The target is the addiction module toxin RelE from Lentisphaera.

Target sequence: MRVILTKSVKKWLDKEKNVRNANIIAAAEEVVLGSFEANLGGNLYKKRISNSTNKGKSSGSRLIVAFKHGDRFFVLHVFNKNESENISSKEKAILIQRAKQYFQLDEEQLSKAMKAKVLFEIKKDN

Starting minibinder sequence: MRKKPEITKEEFMEVLEEMAKNGGDEEFKKELPELYKDADDTEYDIFIEFMDDLKKMYKIFKQ

Here is the predicted structure of the unmutated complex.
């Protein structure tokens, strides 16, 4: 499974000291297995992040992710519980369309997007 | 805080046209102007990031 972030999510992850690539990848694996807080429609899901610490209380972050089928999993947006309980209907509409654009990318287009730093693939060891 | 969008009206219309060709919803194209009207800061930021990403991708794909 390939876990692919938007630039804003990548920037957030780089600054977040309690969340690692492995935590995001584990969340993605759980969504694929049917474990998520909400199915938002449009192949979007809301998923809470489990951090790698033994406390669990340091993560108040929620992901909006896109998965349809195949091996590509997109992380489109991140927000904290204390900022909002859910995304708005406007935010959801925009993210659904964003997911559609990403789902139809072929391998060459995806590679170009990554070289241009529009999209970022993460790995557990990175 | 938040500043004016980096995308011009002309670039915005070009992005919408390419989005429709690449699997975007034609009805969403009609509703985009209303979506950013009265948008709060978070809604606006998500919208602008989306437009900027599409602009960059479509320019790269044309090269």
């Amino acid at each position: 499974m390939r876990v692919i972030l938007t630039k804003s999510v990548k920037k957030w992850l780089d600054k977040e000291k309690n969340v690692r690539n492995a935590n995001i990848i584990a969340a993605a694996e759980e969504v694929v297995l049917g474990s998520f807080e909400a199915n938002l429609g449009g192949n979007l899901y809301k998923k809470r992040i489990s951090n790698s610490t033994n406390k669990g209380k340091s993560s108040g972050s929620r992901l909006i992710v896109a998965f349809k089928h195949g091996d590509r999993f997109f992380v489109l947006h991140v927000f904290n519980k204390n900022e909002s309980e859910n995304i708005s209907s406007k935010e959801k509409a925009i993210l659904i369309q964003r997911a559609k654009q990403y789902f139809q990318l072929d391998e060459e287009q995806l590679s170009k997007a990554m070289k241009a730093k529009v999209l970022f693939e993460i790995k557990k060891d990175n | 805080m938040r500043k004016k969008p980096e995308i011009t009206k002309e670039e915005f219309m070009e992005v919408l046209e390419e989005m429709a060709k690449n699997g975007g919803d034609e009805e969403f194209k009609k509703e985009l102007p209303e979506l950013y009207k009265d948008a709060d800061d978070t809604e606006y930021d998500i919208f602008i990031e989306f437009m900027d990403d599409l602009k960059k991708m479509y320019k790269i794909f044309k090269q």

All structures and effects described here came from computation, and none was measured in an experiment.

The first variant put alanine in place of Phe28 in the binder's second helix, leucine in place of Ala39 in the following loop, and lysine in place of Thr42 in the third helix. Predicted binding was stronger, and this became the current lead. Phe28 had rested on the target's Ala93 and Gln97, whereas alanine reached only Gln97. Leu39 lay against target Lys90, which Ala39 had only grazed, and Lys42 came loosely near target Glu83 and Glu91. Leucine can cover the hydrocarbon stem of a lysine, and a positive charge suits acidic neighbours, but the three contributions could not be separated.

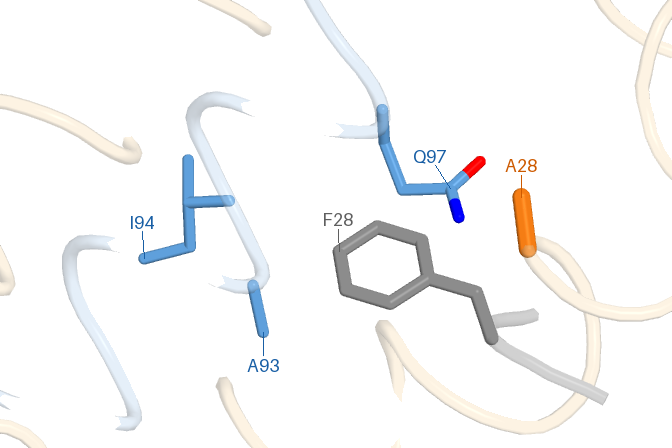
Alanine in place of Phe28 near target Ala93, Ile94 and Gln97, with the old side chain gray, the new one orange and target residues blue. Dashes in these pictures mark polar contacts in a single prediction; the description keeps to bonds found in a majority of the models.

Leucine in place of Ala28, with glutamate in place of Lys42, left predicted binding about the same, and the lead was kept. Leu28 extended beyond the target's Gln97 to Gln101, while Glu42 brought a negative charge close to target Glu91. Added packing may have offset repulsion, although several surrounding contacts also shifted.

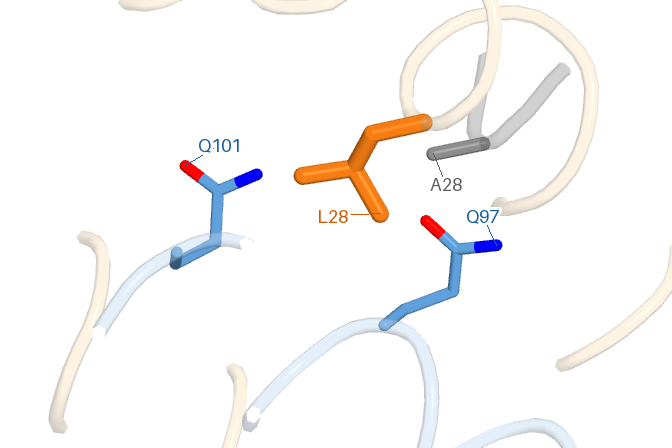
Leucine in place of Ala28, with target Gln97 and Gln101.

Next came isoleucine in place of Phe50 and glutamine in place of Tyr58, both in the third helix. The pair was expected to reduce affinity greatly and was discarded. The ring of Phe50 had spanned Ile94, Gln97, Arg98 and Gln101 along one target helix, but isoleucine covered only Ile94 and Arg98. Tyr58 had hydrogen-bonded to target Gln101, and glutamine found no lasting partner. The smaller side chains probably left this helix poorly covered.

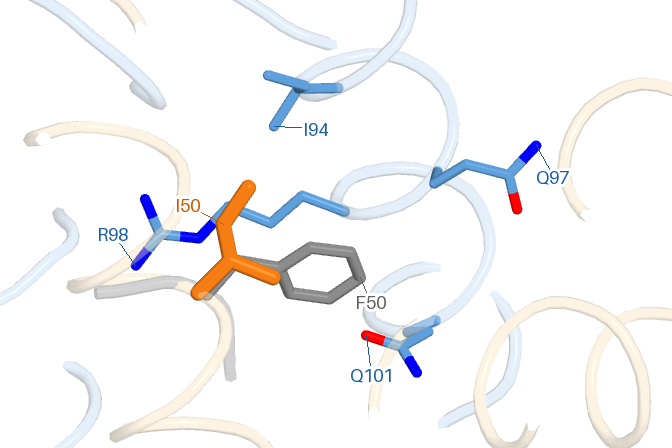
Isoleucine in place of Phe50, with target Ile94, Gln97, Arg98 and Gln101.

Further along the third helix, a variant carried valine in place of both Asp53 and Met57, and histidine in place of Phe61. Expected affinity hardly changed, so the lead stood. Val53 gave up a salt bridge to the target's Arg98 and a hydrogen bond to its Tyr102, settling against target Tyr102, Val118 and Leu119. Val57 covered less than methionine, and His61 lost the ring's contacts with target Leu105, Gln109 and Lys112. New hydrophobic contact at position 53 may have compensated for these losses.

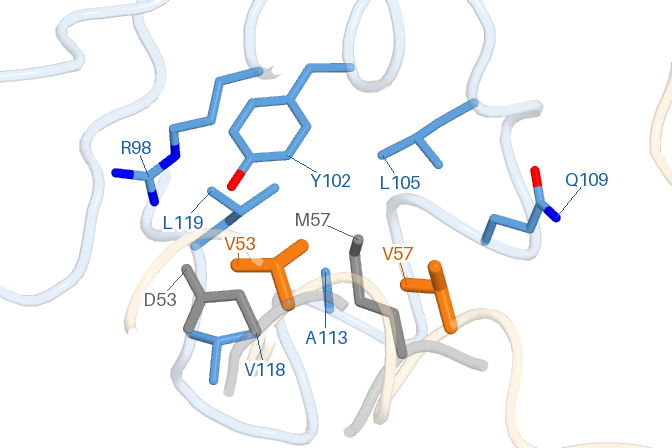
Valine in place of Met57 and Asp53, with target residues including Arg98, Tyr102, Ala113 and Val118.

Isoleucine in place of Gly23, in the first helix, was combined with glutamine in place of both Asp53 and Phe61. This variant was predicted to bind worse and was dropped. Ile23 exchanged a backbone hydrogen bond to target Gln104 for packing against it and Gln101. Gln53 hydrogen-bonded to the target's Arg98, Tyr102 and Val118 backbone, but could not form a salt bridge. Gln61 held only target Gln109. The new hydrogen bonds may not have repaid the lost charge pairing and packing, since polar groups must shed water to form them.

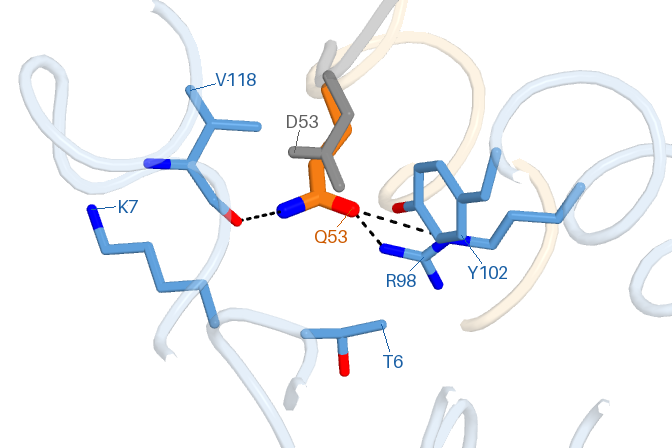
Glutamine in place of Asp53, with target residues including Arg98, Tyr102 and Val118.

With arginine in place of Ala28 and aspartate in place of Glu43, in the third helix, predicted binding was weaker, and neither was retained. Arg28 formed hydrogen bonds to the target's Gln97 and Gln101. Asp43 preserved the hydrogen bond to target Ser88, but lost glutamate's packing on target Lys90 and Glu91 and placed its charge near the latter. That repulsion was a plausible cost, though arginine may also have contributed.

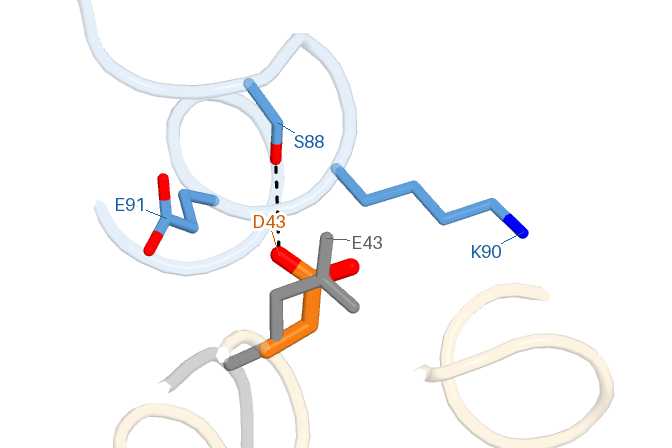
Aspartate in place of Glu43, with target Ser88, Lys90 and Glu91.

The same positions then received asparagine in place of Ala28 and tyrosine in place of Glu43. The score was essentially level, leaving the lead in place. Asn28 only brushed the target's Gln97 and Gln101. Tyr43 gave up the hydrogen bond to target Ser88 and lay against target Lys90 and Ile94, suggesting that nonpolar contact could stand in for that bond.

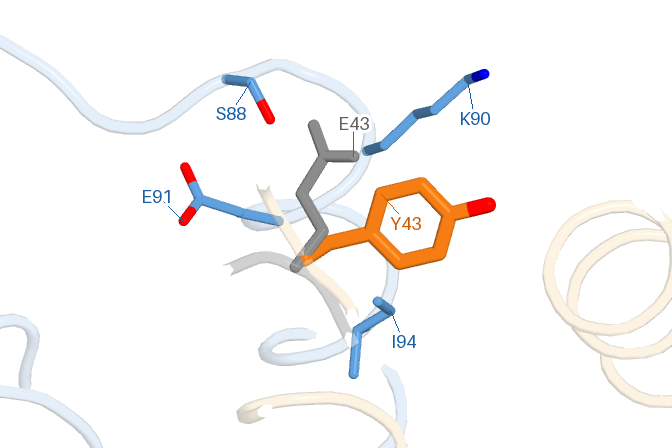
Tyrosine in place of Glu43, with target Ser88, Lys90, Glu91 and Ile94.

Lysine in place of Glu6, in the binder's opening loop, and serine in place of Ala28 made little difference to predicted binding and were not adopted. Position 6 had no persistent contact with the target in either form. Ser28 replaced packing on target Gln97 with a hydrogen bond, apparently an even exchange with a residue that offers both a hydrocarbon stem and a polar tip.

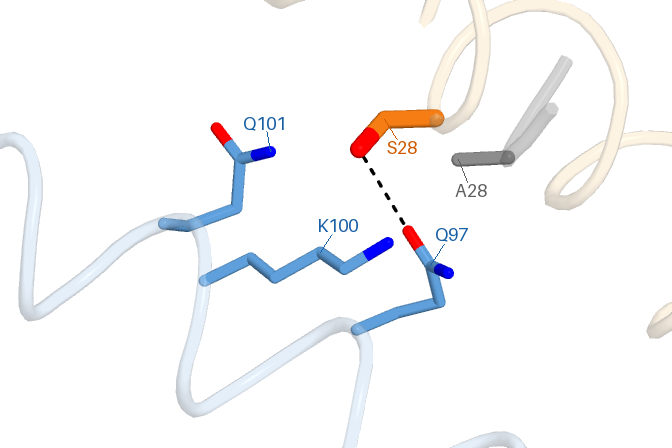
Serine in place of Ala28, with target Gln97, Lys100 and Gln101.

Another variant had aspartate in place of Gly23 and arginine in place of Met57. The predicted stability of the complex was about unchanged, as was the choice of lead. Asp23 hydrogen-bonded to the target's Gln101, where glycine's backbone had bonded to Gln104. Arg57 retained methionine's contacts with target Ala113 and Val118 but not Tyr102 and Leu105. Its long stem probably served as a partial substitute for methionine.

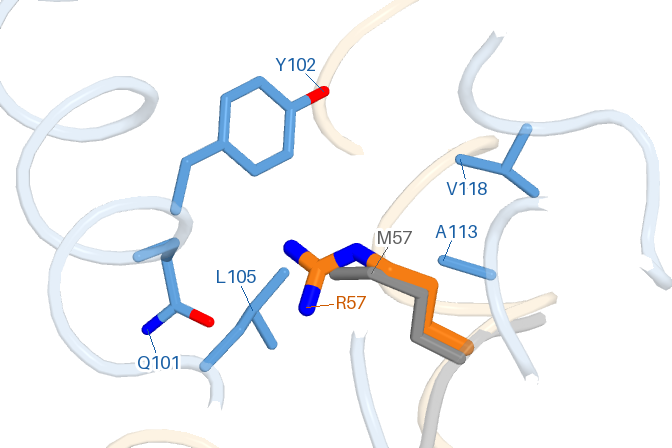
Arginine in place of Met57, with target Gln101, Tyr102, Leu105, Ala113 and Val118.

Serine in place of Gly23, together with alanine in place of Ile60 near the end of the third helix, was expected to enhance affinity. This variant became the current lead. Ser23 sat lightly against the target's Gln101 and Gln104, without glycine's backbone bond, and Ala60 kept contact with target Lys112 while losing Ala116. Elsewhere, Lys42 gained a hydrogen bond to the backbone of target Glu83, and the backbone of Phe61 gained one to target Lys112. The substituted residues' own contacts did not explain the gain, which may have reflected a better overall seating.

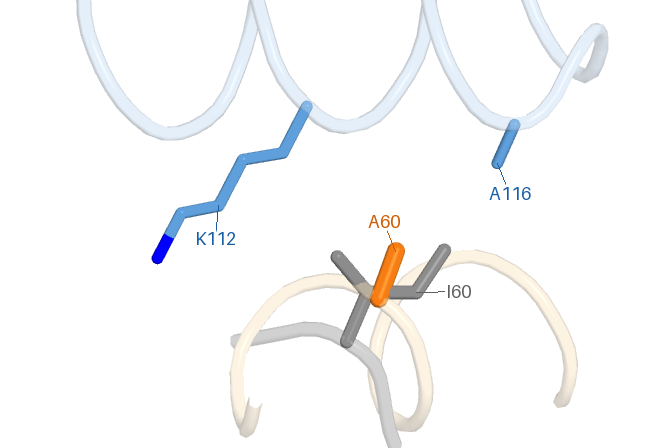
Alanine in place of Ile60, with target Lys112 and Ala116.

The next substitutions were glutamine in place of Asp25, in the loop after the first helix, asparagine in place of Glu31, in the second helix, and valine in place of Phe61. They were predicted to destabilize the complex and were set aside. Gln25 engaged the target's Lys100, Gln101 and Gln104 more closely than aspartate had, but the shorter Asn31 lost the hydrogen bond to target Gln97. Val61 touched target Gln109 while releasing Leu105 and Lys112. Lost reach at positions 31 and 61 may have outweighed the loop's new contacts.

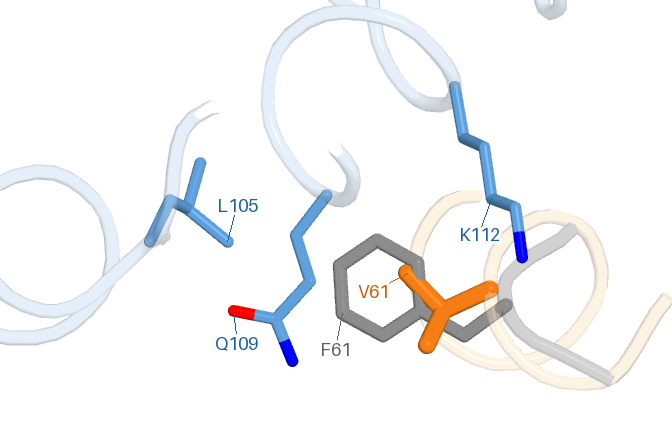
Valine in place of Phe61, with target Leu105, Gln109 and Lys112.

Glycine in place of both Glu49 and Ala60, in the third helix, with glutamate in place of the terminal Gln63, had no clear effect on expected affinity. The lead remained. Gly49 lost hydrogen bonds to the target's Ser8 and a salt bridge to its Arg98, while positions 60 and 63 drew away from target Lys112. The contacts did not account for such tolerance, although exposed polar bonds often add little because water competes for them.

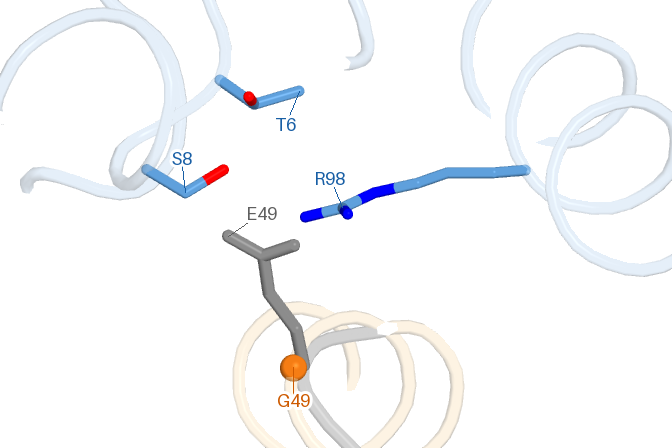
Glycine in place of Glu49, with target Thr6, Ser8 and Arg98.

A variant with aspartate in place of both Met19, in the first helix, and Phe50 was inferior by the score and went no further. Asp19 still lay against the target's Gln101. Asp50 formed a salt bridge with target Arg98 but abandoned Ile94, Gln97 and Gln101, and the binder's Phe47 also lost target Ile94. As with isoleucine at position 50, the loss of broad ring coverage was a likely cause, and new charge pairs did not make up for it.

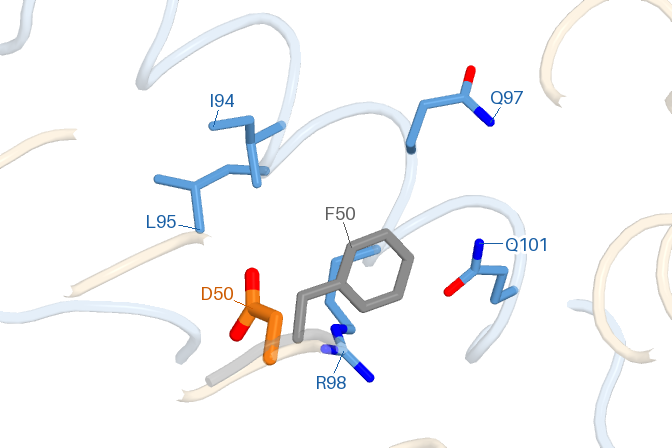
Aspartate in place of Phe50, with target Ile94, Leu95, Gln97, Arg98 and Gln101.

Lysine in place of Leu35, in the second helix, was tried with glycine in place of Asp53 and lysine in place of Met57. Predicted binding was far weaker, and the variant was rejected. In the lead, Leu35 had touched the target's Ala93, Asp53 its Arg98 and Val118, and Met57 its Leu105 and Ala113. The variant could not be placed reliably on the target, so its contacts were unknown. Removing an acid and adding lysines may have suited this basic surface poorly, and glycine can loosen a helix. Positions 53 and 57 had each tolerated other changes, however, so no single cause could be assigned.

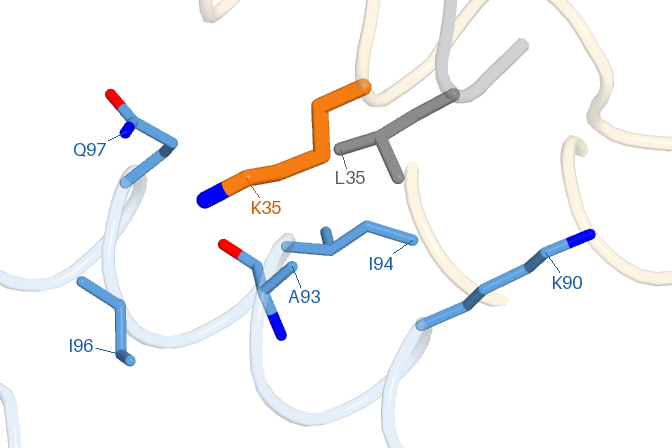
Lysine in place of Leu35, overlaid on the earlier design's pose, with target residues including Lys90, Ala93 and Ile94.

Glutamate in place of Asp25 and tryptophan in place of Phe47, in the third helix, were expected to reduce affinity, and the lead was unchanged. Glu25 lost aspartate's light contact with the target's Gln97, Lys100 and Gln101. Trp47 only skimmed target Ile94, on which phenylalanine had rested, and the bond from the binder's Glu31 to target Gln97 disappeared. The larger ring may have fitted this spot less well.

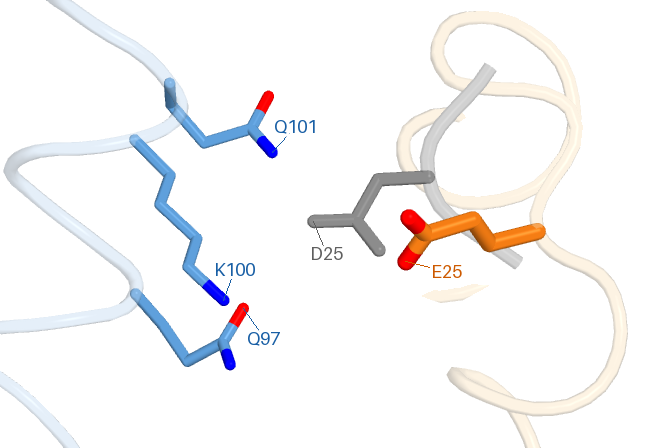
Glutamate in place of Asp25, with target Gln97, Lys100 and Gln101.

Isoleucine in place of both Met19 and Glu31 was predicted to stabilize the complex, and this variant took over as the current lead. Ile19 stayed against the target's Gln101, while Ile31 replaced a hydrogen bond to target Gln97 with packing. The binder's Leu35 gained contact with target Ile94 as Phe50 lost it, and Asp25 bonded to target Gln101 as Tyr58 let go. Nonpolar cover may have suited these glutamines, which would fit the earlier results with aspartate at 19 and asparagine at 31, though neither isoleucine was tested alone.

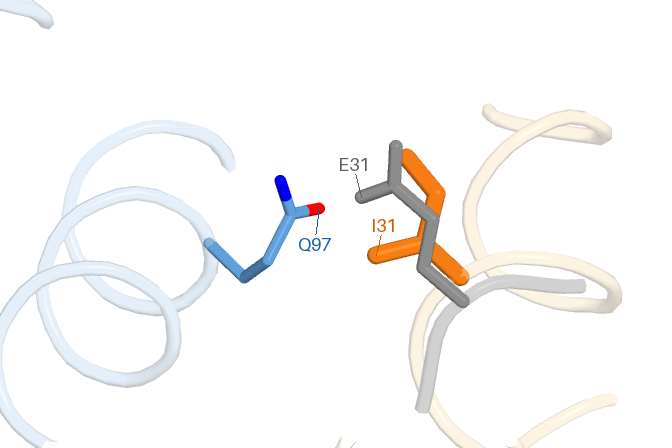
Isoleucine in place of Glu31, with target Gln97.

Leucine in place of Asn22, in the first helix, and lysine in place of Asp52, in the third, gave a variant predicted to bind worse. It was not carried forward. Asn22 had only grazed the target's Gln109, and neither new residue made a steady contact. Hydrogen bonds from the binder's Ser23 to target Gln101 and from Lys42 to target Glu83 were lost, but other contacts formed, leaving the cause unclear.

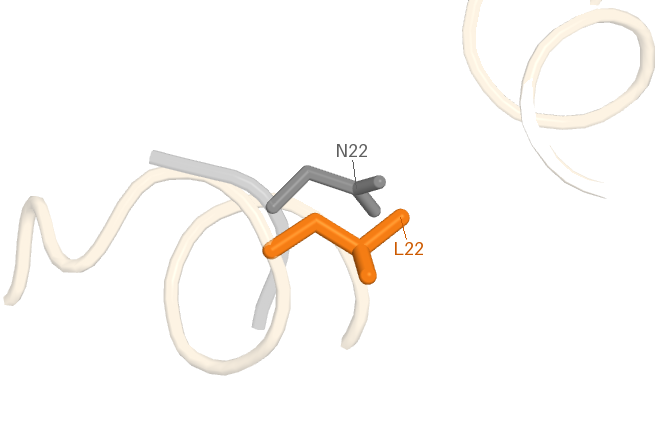
Leucine in place of Asn22, with no target residue close enough to be drawn.

Leucine in place of Asn22 was then paired with valine in place of Ile46, in the third helix. Predicted binding was weaker than for the current lead, which was kept. Leu22 made only glancing contact with target Gln109. Ile46 had nestled among the target's His77, Glu91, Ile94 and Leu95, and valine, one carbon smaller, no longer reached His77. An underfilled site was one explanation, but Leu22 had also been present in the previous weaker variant.

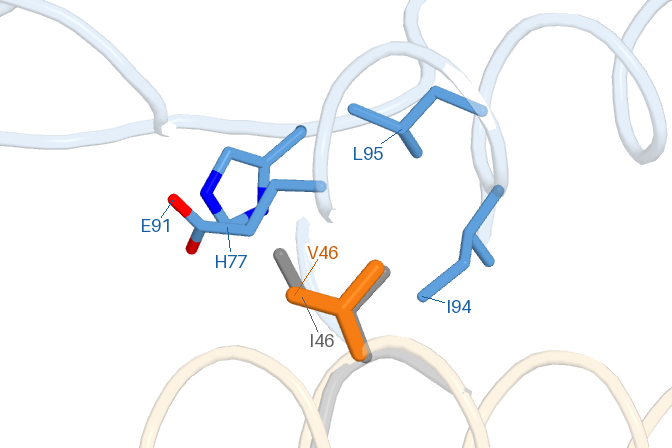
Valine in place of Ile46, with target His77, Glu91, Ile94 and Leu95.

Tryptophan in place of Glu27, in the second helix, and lysine in place of Ile46 were predicted to destabilize the complex severely, and neither was kept. Trp27 just reached the target's Gln97, where glutamate had made no lasting contact. Lys46 still touched target His77 and formed a salt bridge with Glu91, but lost Ile94 and Leu95. Putting a charge into this largely hydrophobic site probably cost much more than the salt bridge returned.

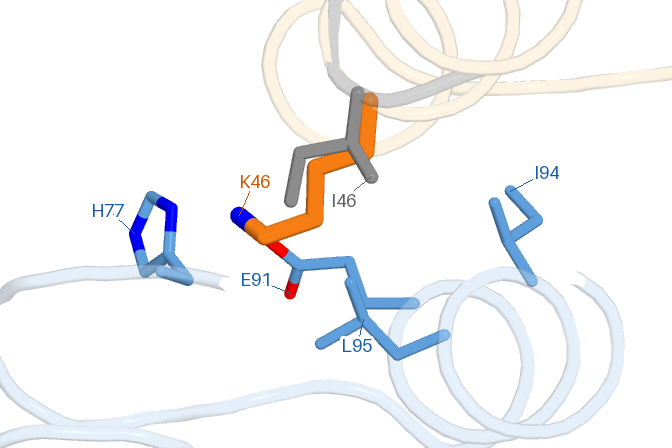
Lysine in place of Ile46, with target His77, Glu91, Ile94 and Leu95.

The best design overall was the lead carrying Ile19, Ser23, Ala28, Ile31, Leu39, Lys42 and Ala60. It was predicted to bind far better than the starting design, with a confidently modelled interface.

Final sequence: MRKKPEITKEEFMEVLEEIAKNSGDEEAKKILPELYKDLDDKEYDIFIEFMDDLKKMYKAFKQ

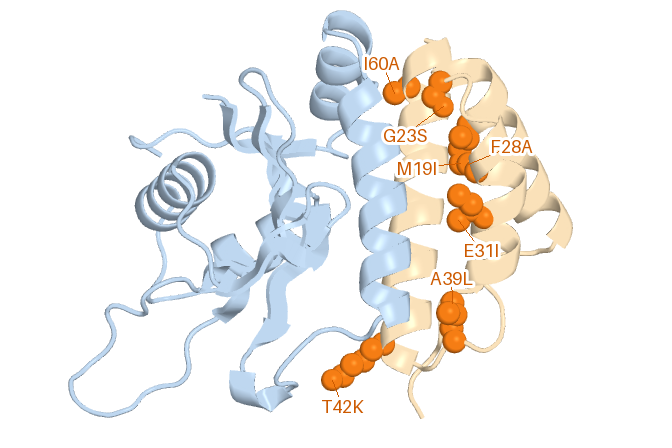
The final complex, with the target pale blue, the binder pale orange and side chains that differ from the start as orange spheres.

The predictions favored a binder that covered the target's helix from Lys90 to Gln101 with well-fitted nonpolar side chains, although every inference rested on combined substitutions. The clearest preferences were isoleucine at binder position 46, against target His77, Ile94 and Leu95, and phenylalanine at 50, across target Gln97, Arg98 and Gln101. The binder's Ile19, Ile31, Leu35, Leu39 and Phe47 extended this cover, while Met57 and Phe61 met the target's Leu105 region, with more latitude for change. Small residues served well at binder positions 23 and 60, and position 28 accepted several kinds.

Among the polar contacts, the favored design kept Lys42 near target Glu83, Glu43 on target Ser88, Asp25 on target Gln101, and Glu49 and Asp53 beside target Arg98, though the bonds at 43, 49 and 53 could be lost in some combinations. The predictions argued against shrinking or charging positions 46 and 50, even for a salt bridge. More tentatively, they disfavored tryptophan at 47, leucine at 22, aspartate at 43, and adding lysines while removing acids opposite the target's basic surface.